Scientist: Our target is a serine/threonine protein kinase, possibly just one domain of it: MNYQKYGIDPAFVERIKMKMKNPQTKERVKQILEGATKADLQNRPKVAKLLGKISVVLGENLTAVQKNQIIDFVIAQKIDPGNTFHLIKLWGMFR

The starting binder is an antibody Fv: VH: EVQLVESGGGLVQPGGSLRLSCAASGFDFDGSISHWVRQAPGKGLEWVAKIDTILDYIYYADSVKGRFTISADTSKNTAYLQMNSLRAEDTAVYYCSRLVYVRDDNIENYWGQGTLVTVSS VL: DIQMTQSPSSLSASVGDRVTITCRASQDVDDSVAWYQQKPGKAPKLLIYSADTLESGVPSRFSGSRSGTDFTLTISSLQPEDFATYYCQQGGGRSHWTFGQGTKVEIK

Predicted starting complex, target first:
Amino acid sequence: MNYQKYGIDPAFVERIKMKMKNPQTKERVKQILEGATKADLQNRPKVAKLLGKISVVLGENLTAVQKNQIIDFVIAQKIDPGNTFHLIKLWGMFR
Amino acid sequence: EVQLVESGGGLVQPGGSLRLSCAASGFDFDGSISHWVRQAPGKGLEWVAKIDTILDYIYYADSVKGRFTISADTSKNTAYLQMNSLRAEDTAVYYCSRLVYVRDDNIENYWGQGTLVTVSS
Amino acid sequence: DIQMTQSPSSLSASVGDRVTITCRASQDVDDSVAWYQQKPGKAPKLLIYSADTLESGVPSRFSGSRSGTDFTLTISSLQPEDFATYYCQQGGGRSHWTFGQGTKVEIK
């Protein structure tokens, strides 16, 4: 998938998808991402802060390399949280 | 073949309640967006509500907020619209619609046939 | 709510004509605008999303564009099956979606 180009491990992605099936975990991640703007998701320090909060919720201890890979991926996607069609396409990348 | 089928419409008095269902068949729509759109007789389209099954964000039009509740049951591949405290201005054909990802970075948008809700004394 | 002001409310055109329909958003909606086609007695059909992205299976004679808060649907060469009502929608906003009033395209 497109995320593998950034060095992100498919096994890690599948582990995250399994954790996100827990409704309480999903709700906590939802709350962290609530209010994030397109500009926020293009700002490396802000993405790093969001990733830090999400990693705690998911119980994932990310290395510095993994953090940079995920941040690079997020920046490259130019995510627009206000665009429903964009979000559907982004979700489909991981199915 | 993918189909969305609305049901639950009918005639109801002001102040009454109805529950609309939107059942999908053909394949499962994991990680989709379900929404309801209504159209009063001879009028344009009006968005009513949406639910994002990715992160469970729910939003309502101001005209229905507090009276209508959207929900989804992914195990039944069905979206619902609970309509309470109905008013004459809620009279419309109600469409359900889904936005889904399909292969090759394509999006598909499916609509049901519509179900008529009439609110009249 | 964000209003979508659609114009014209109706137009008459002949097969082969170039048709242009405009929507103006009351606020900045970025590129989060979709266009739908609806024929009498039928559900709407998505044509364009994210202002200029053509939905799969929609003919290339349909196109969308954006200039600030002004959005345009263009049909480059009108075909008999294109006589319908067209709606714009600000459809990417986090909280509220809204439709324009619609434009009825009729045969001249």
């Amino acid at each position: 998938m497109n995320y593998q180009k950034y060095g992100i491990d498919p096994a890690f992605v599948e582990r995250i998808k399994m954790k996100m099936k827990n409704p309480q975990t999903k709700e906590r991640v939802k709350q962290i991402l609530e209010g994030a703007t397109k500009a926020d998701l293009q700002n490396r320090p802000k993405v790093a802060k969001l990733l830090g909060k999400i990693s705690v919720v998911l119980g994932e201890n990310l290395t510095a390399v993994q953090k940079n890979q995920i941040i690079d991926f997020v920046i490259a996607q130019k995510i627009d949280p206000g665009n429903t069609f964009h979000l559907i396409k982004l979700w489909g990348m991981f199915r | 073949e993918v189909q969305l089928v609305e049901s639950g419409g009918g005639l109801v008095q002001p102040g009454g309640s109805l529950r609309l269902s939107c059942a999908a068949s053909g394949f499962d729509f994991d990680g989709s967006i379900s929404h309801w759109v209504r159209q009063a007789p001879g009028k344009g389209l009006e968005w009513v509500a949406k639910i994002d099954t990715i992160l469970d964000y729910i939003y309502y039009a101001d005209s229905v907020k507090g009276r209508f509740t959207i929900s989804a049951d992914t195990s039944k591949n069905t979206a619902y619209l609970q309509m309470n405290s109905l008013r004459a201005e809620d009279t419309a054909v109600y469409y359900c619609s889904r936005l889904v990802y399909v292969r090759d970075d394509n999006i598909e948008n499916y609509w049901g046939q519509g179900t008529l809700v009439t609110v009249s004394s | 709510d964000i209003q979508m002001t659609q114009s014209p409310s109706s137009l008459s055109a002949s097969v082969g004509d170039r048709v242009t329909i405009t929507c103006r958003a009351s606020q900045d909606v970025d590129d989060s605008v979709a266009w739908y086609q609806q024929k009498p007695g039928k559900a709407p059909k998505l044509l364009i999303y994210s202002a200029d992205t053509l939905e799969s299976g929609v003919p290339s004679r349909f196109s969308g564009s954006r200039s600030g808060t002004d959005f345009t649907l263009t049909i480059s060469s009108l075909q008999p099956e294109d006589f319908a009502t067209y709606y714009c929608q600000q459809g990417g906003g986090r909280s509220h979606w809204t439709f324009g009033q619609g434009t009825k395209v009729e045969i001249k």

Where is the site?

Colleague: It covers helical stretches around Lys30 and from Thr84 to Gly92, plus nearby loops. Target residues have no prefix; H: and L: mark the heavy and light chains, each numbered sequentially. All structures and effects here come from prediction, with nothing measured in a lab.

Scientist: What about H:isoleucine 54 to valine with H:tyrosine 57 to phenylalanine, in CDR-H2?

Colleague: The pair is predicted to be neutral. Valine keeps the backbone hydrogen bond to Lys26 and the packing on Trp91. Phenylalanine loses tyrosine's bond to the Lys30 backbone but adds Leu33 packing, perhaps compensating. The start remains the incumbent, our best so far.

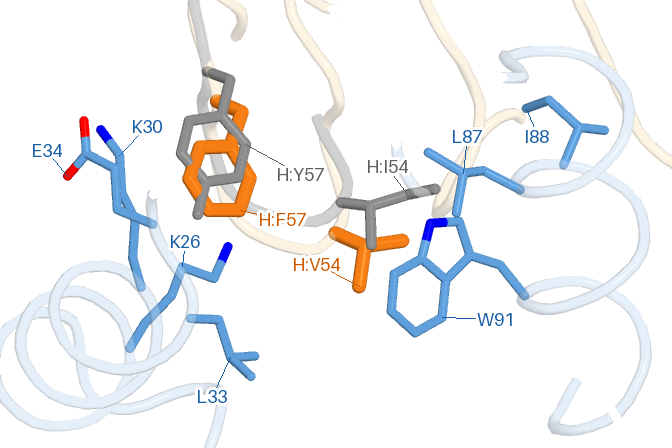
H:Tyr57 to phenylalanine and H:Ile54 to valine near Lys30 and Trp91, with old side chains gray, new ones orange and target residues blue. Dashes in these pictures mark polar contacts in a single prediction; some don't hold up in repeat predictions, and the text doesn't count them.

Scientist: And H:isoleucine 54 to methionine with L:arginine 94 to lysine, in CDR-L3?

Colleague: Predicted binding is about unchanged, so neither stays. Methionine preserves isoleucine's contacts, suggesting a tolerant position. Lysine gives up arginine's contacts with Gly35, Ala36 and Pro81 at no evident cost.

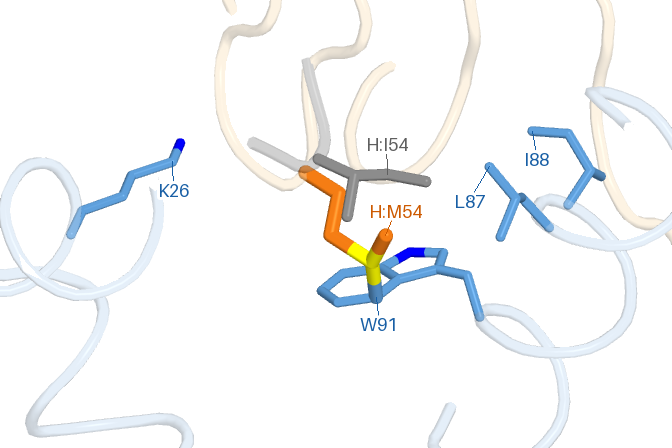
H:Ile54 to methionine beside Lys26 and Trp91.

Scientist: How does H:leucine 99 to tryptophan, in CDR-H3, fare with L:glycine 91 to leucine?

Colleague: This candidate is a better predicted binder and becomes the incumbent. Tryptophan reaches Ile88 as well as Phe85. Leucine keeps glycine's backbone bond to Thr84 and adds packing on Thr84 and Phe85. Together they probably bury this hydrophobic patch more fully.

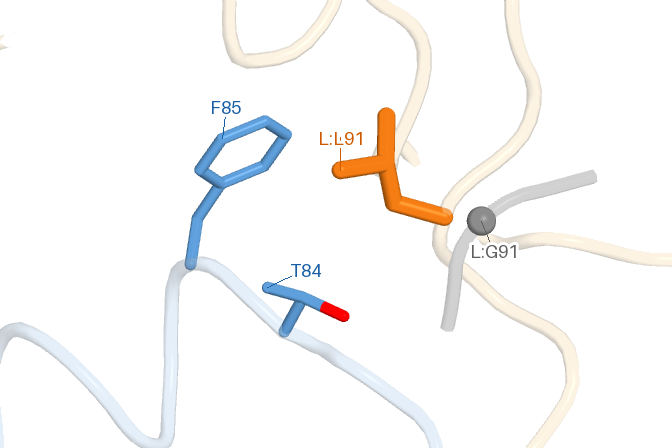
L:Gly91 to leucine beside Thr84 and Phe85.

Scientist: What about H:leucine 55 to glycine with the framework change L:tyrosine 49 to tryptophan?

Colleague: They are expected to hurt and are dropped. Tryptophan adds Lys89 packing. Glycine replaces leucine's glancing contacts with a backbone bond to Lys30, but H:Asp56 and H:Tyr57 lose their bonds there. A more flexible loop may be responsible.

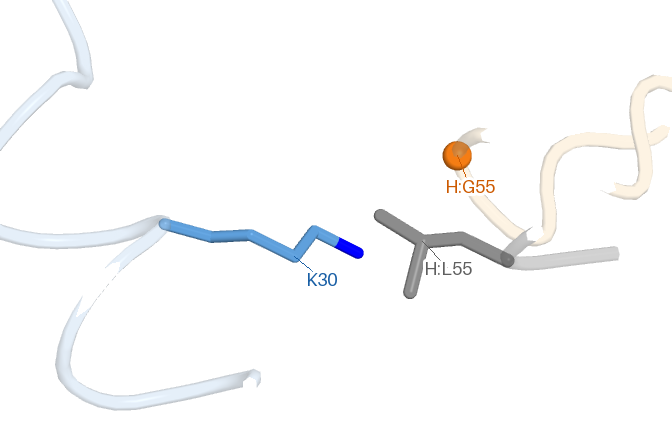
H:Leu55 to glycine near Lys30, with the old binder overlaid on the new pose.

Scientist: Suppose we combine H:tyrosine 57 to phenylalanine with L:glycine 93 to phenylalanine?

Colleague: That is predicted to improve binding, and both carry forward. Glycine only grazed Gly82, whereas L:Phe93 packs on Gly82, Thr84 and Leu87, with backbone bonds to Gly82 and Thr84. H:Phe57 still rests on Lys30 without the hydroxyl's bond. The new CDR-L3 contacts are a plausible cause, though the changes come together.

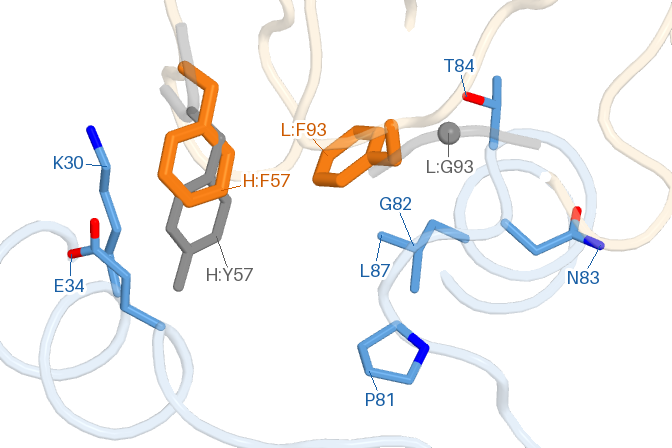
H:Tyr57 and L:Gly93, each changed to phenylalanine, near Lys30, Gly82, Thr84 and Leu87.

Scientist: And H:valine 100 to glycine with L:glycine 92 to leucine?

Colleague: These are expected to help, giving a new incumbent. Before and after, the heavy-chain position only brushes Ile88, and the light-chain one Gly82 and Thr84, so their contacts don't explain it. Elsewhere, H:Asp28 gains packing on Arg95 and H:Ile54 on Leu87.

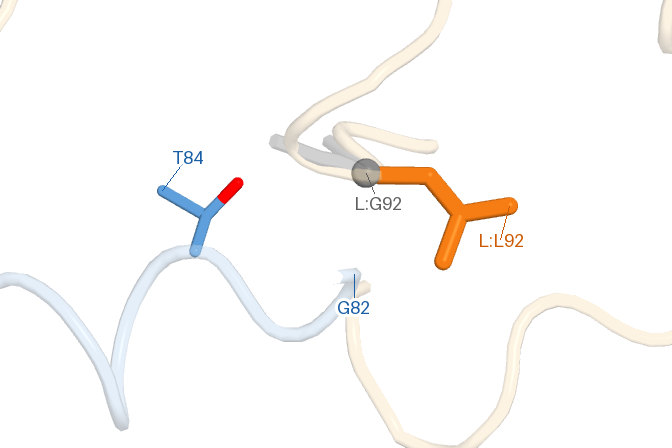
L:Gly92 to leucine near Gly82 and Thr84.

Scientist: In CDR-L1, what about L:aspartate 31 to glutamate and L:serine 32 to valine?

Colleague: The result is a poorer predicted binder in a different pose, so we keep the incumbent. Aspartate's hydrogen bond to Asn83 disappears, and glutamate hardly reaches Lys26. Valine packs on Pro23, away from serine's place near Phe85. The original polar pair may help position the antibody.

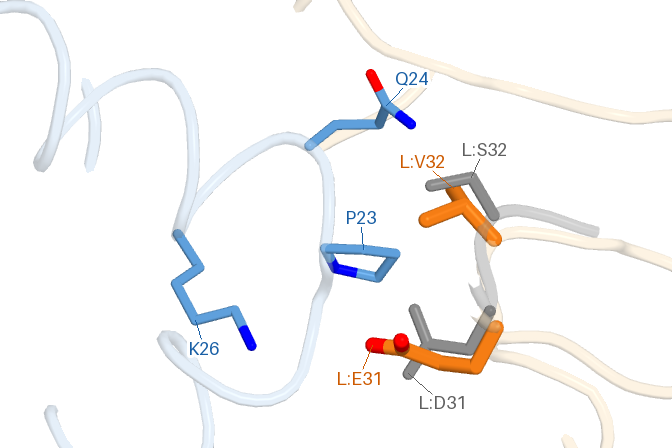
L:Ser32 to valine and L:Asp31 to glutamate near Pro23 and Lys26, with the old binder overlaid on the new pose.

Scientist: How about H:isoleucine 107 to valine with L:phenylalanine 93 to leucine?

Colleague: That is predicted to be deleterious, and neither is kept. Valine holds Ile88 and Lys89 but loses Phe85; leucine keeps the backbone bonds but loses Thr84 packing. Both smaller side chains seem to cover the helix less well.

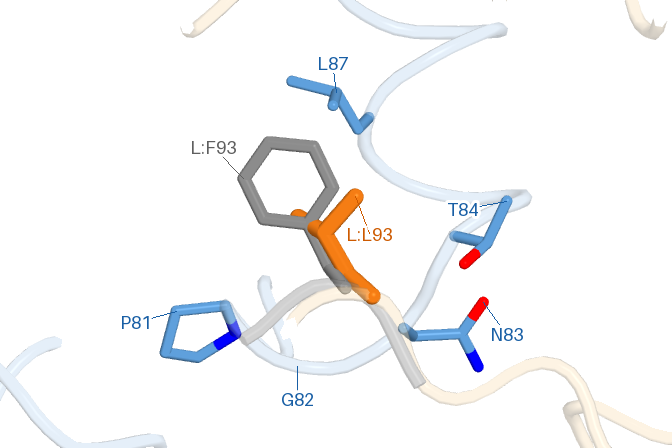
L:Phe93 to leucine beside Gly82, Thr84 and Leu87.

Scientist: And H:leucine 55 to tyrosine with H:glycine 100 to alanine?

Colleague: They are predicted to impair binding and are set aside. Alanine, like glycine, skims Ile88. Tyrosine improves on leucine's light touch, bonding to Lys30 and the Leu87 backbone, but H:Ile54 loses Leu87 and H:Asp28 loses Arg95. Its bulk may displace useful contacts.

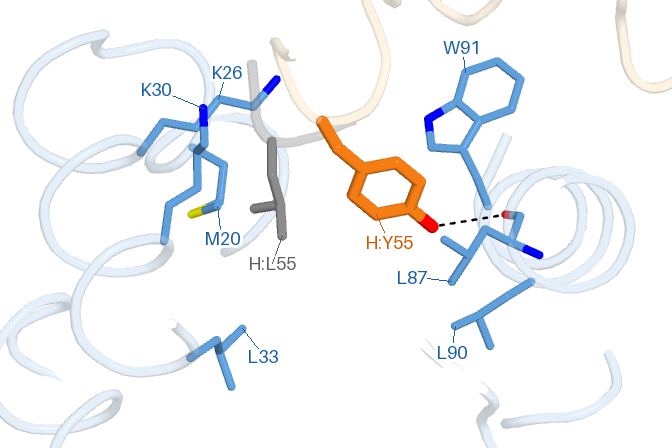
H:Leu55 to tyrosine near Lys30 and Leu87.

Scientist: What happens with H:aspartate 28 to leucine, in CDR-H1, plus H:tyrosine 101 to glycine and L:tyrosine 49 to leucine?

Colleague: The set is predicted to be neutral, leaving the incumbent in place. Aspartate's salt bridge to Arg95 goes, as does H:Tyr101's packing on Ile88, Lys89 and Gly92, while L:Leu49 maintains the Phe85 contact. H:Trp99 packs on Ile88, possibly offsetting the losses.

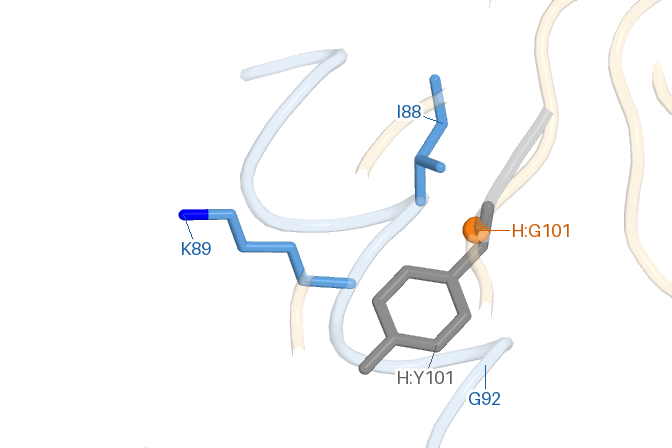
H:Tyr101 to glycine near Ile88, Lys89 and Gly92.

Scientist: What about H:phenylalanine 57 to tyrosine with L:arginine 94 to leucine?

Colleague: This candidate is expected to hurt binding, so it goes no further. Tyrosine keeps Lys30 but loses Glu34. Leucine cannot make arginine's hydrogen bonds to the Leu33 and Glu34 backbone, and just grazes Pro81. Releasing Glu34 from both sides may be the cost.

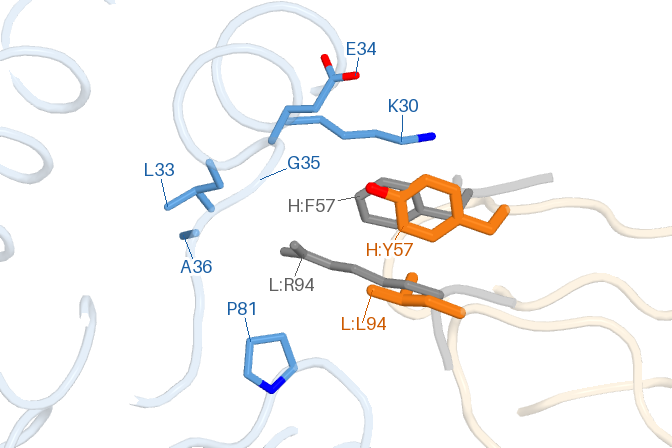
L:Arg94 to leucine and H:Phe57 to tyrosine around Lys30, Glu34 and Pro81.

Scientist: And H:phenylalanine 57 to aspartate, L:serine 32 to asparagine and L:phenylalanine 93 to histidine?

Colleague: Together they make a poorer predicted binder, and none is retained. Aspartate forms a salt bridge with Lys30, and asparagine engages Asn83 and the Thr84 backbone. But packing on Lys30 and Glu34 goes, and histidine loses it on Thr84 and Leu87. Polar gains apparently don't replace those hydrophobic rings.

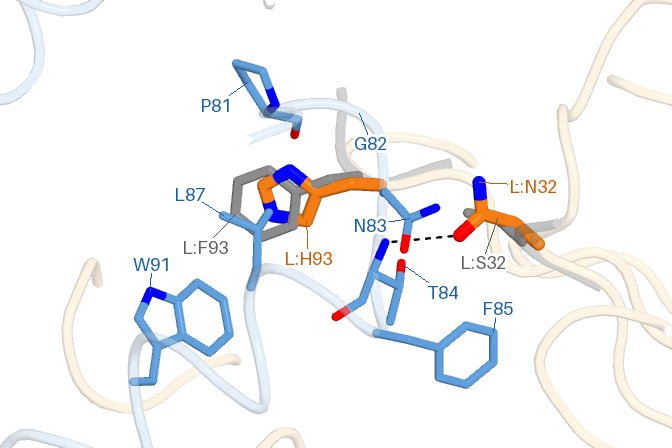
L:Phe93 to histidine and L:Ser32 to asparagine near Asn83, Thr84 and Leu87.

Scientist: How about H:aspartate 56 to glutamate, H:tyrosine 101 to leucine and H:valine 102 to threonine?

Colleague: They are predicted to be beneficial, and this becomes the incumbent. Glutamate preserves the Lys26 salt bridge, and leucine preserves tyrosine's packing. Threonine makes a backbone bond to Arg95, where valine had no lasting contact. H:Asp105 also pairs with Arg95, while H:Ile33 and H:Asp52 gain Trp91, so the benefit may be distributed.

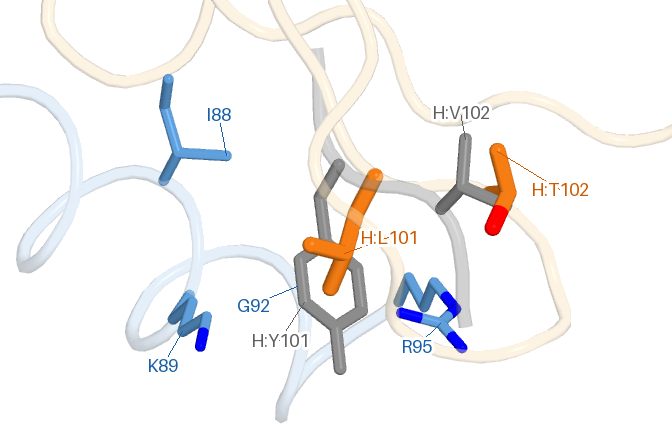
H:Tyr101 to leucine and H:Val102 to threonine beside Ile88, Lys89 and Arg95.

Scientist: And H:arginine 103 to glutamate with L:aspartate 30 to glutamate?

Colleague: The pair is predicted to impair binding and is discarded. Although its charge complements Arg95, H:Glu103 loses arginine's backbone bond to it, suggesting loop geometry matters more. L:Glu30 retains aspartate's like-charge approach to Asp80.

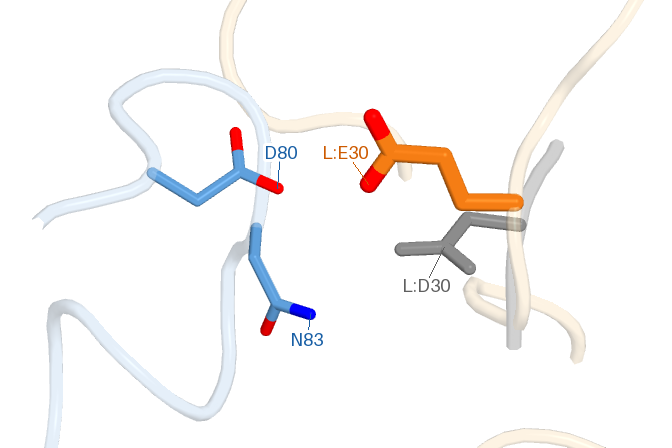
L:Asp30 to glutamate near Asp80 and Asn83.

Scientist: What about L:leucine 91 to phenylalanine with L:phenylalanine 93 to leucine?

Colleague: That is a far poorer predicted binder, so the incumbent stands. Backbone bonds survive, but L:Phe91 loses Thr84 packing and L:Leu93 loses Trp91. H:Ile33 and H:Asp52 also leave Trp91. The swap preserves composition, so where each shape sits seems crucial.

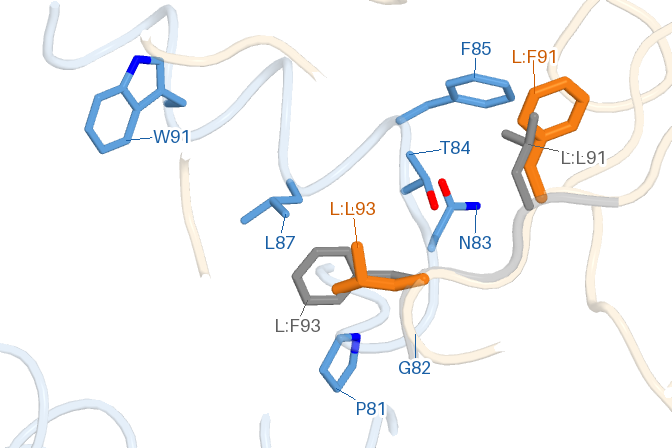
L:Phe93 to leucine and L:Leu91 to phenylalanine near Thr84, Phe85 and Trp91.

Scientist: And H:aspartate 105 to tryptophan, L:serine 32 to aspartate and L:leucine 92 to alanine?

Colleague: These are expected to hurt and aren't adopted. Tryptophan trades the Arg95 salt bridge for packing on Gly92. L:Asp32 adds Asn83 packing and a Thr84 backbone bond, while alanine stays as peripheral as leucine. Losing the bridge, along with heavy-chain packing on Trp91, may outweigh those gains.

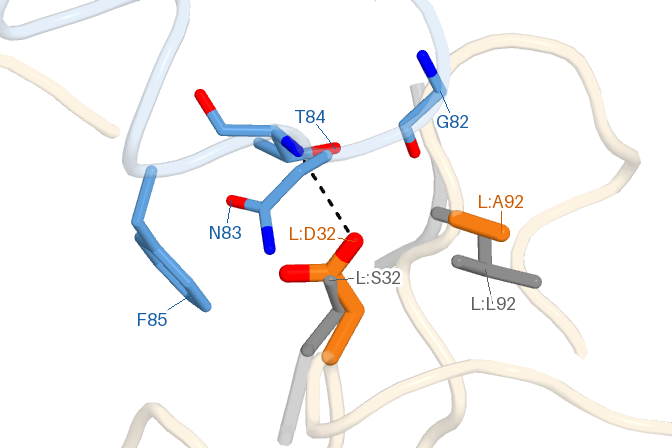
L:Ser32 to aspartate and L:Leu92 to alanine near Gly82, Asn83 and Thr84.

Scientist: Which design is best overall?

Colleague: The one carrying H:Glu56, H:Phe57, H:Trp99, H:Gly100, H:Leu101, H:Thr102, L:Leu91, L:Leu92 and L:Phe93. It is a far better predicted binder than the start, with a confidently modelled interface: VH: EVQLVESGGGLVQPGGSLRLSCAASGFDFDGSISHWVRQAPGKGLEWVAKIDTILEFIYYADSVKGRFTISADTSKNTAYLQMNSLRAEDTAVYYCSRWGLTRDDNIENYWGQGTLVTVSS VL: DIQMTQSPSSLSASVGDRVTITCRASQDVDDSVAWYQQKPGKAPKLLIYSADTLESGVPSRFSGSRSGTDFTLTISSLQPEDFATYYCQQLLFRSHWTFGQGTKVEIK

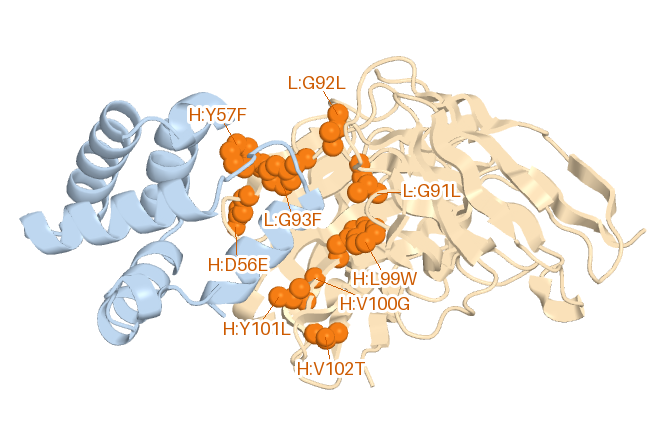
The whole final complex, target pale blue and binder pale orange, with side chains that differ from the start as orange spheres.

Scientist: So what does this target want?

Colleague: The predictions favor closely fitted hydrophobic cover from Thr84 to Trp91: aromatic H:Trp99 and L:Phe93, with aliphatic L:Leu91, H:Leu101 and H:Ile107. Around that core, they favor acidic H:Glu56 and H:Asp105 facing Lys26 and Arg95, backbone bonds from CDR-H3 to Arg95, and H:Phe57 and L:Arg94 against Glu34.

They disfavor candidates that replace L:Phe93 with leucine or histidine, especially alongside a ring at L:91, or that alter L:Ser32 or H:Leu55. Since changes always come in groups, these are lessons about combinations. Above all, avoid trading core packing for extra polar contacts.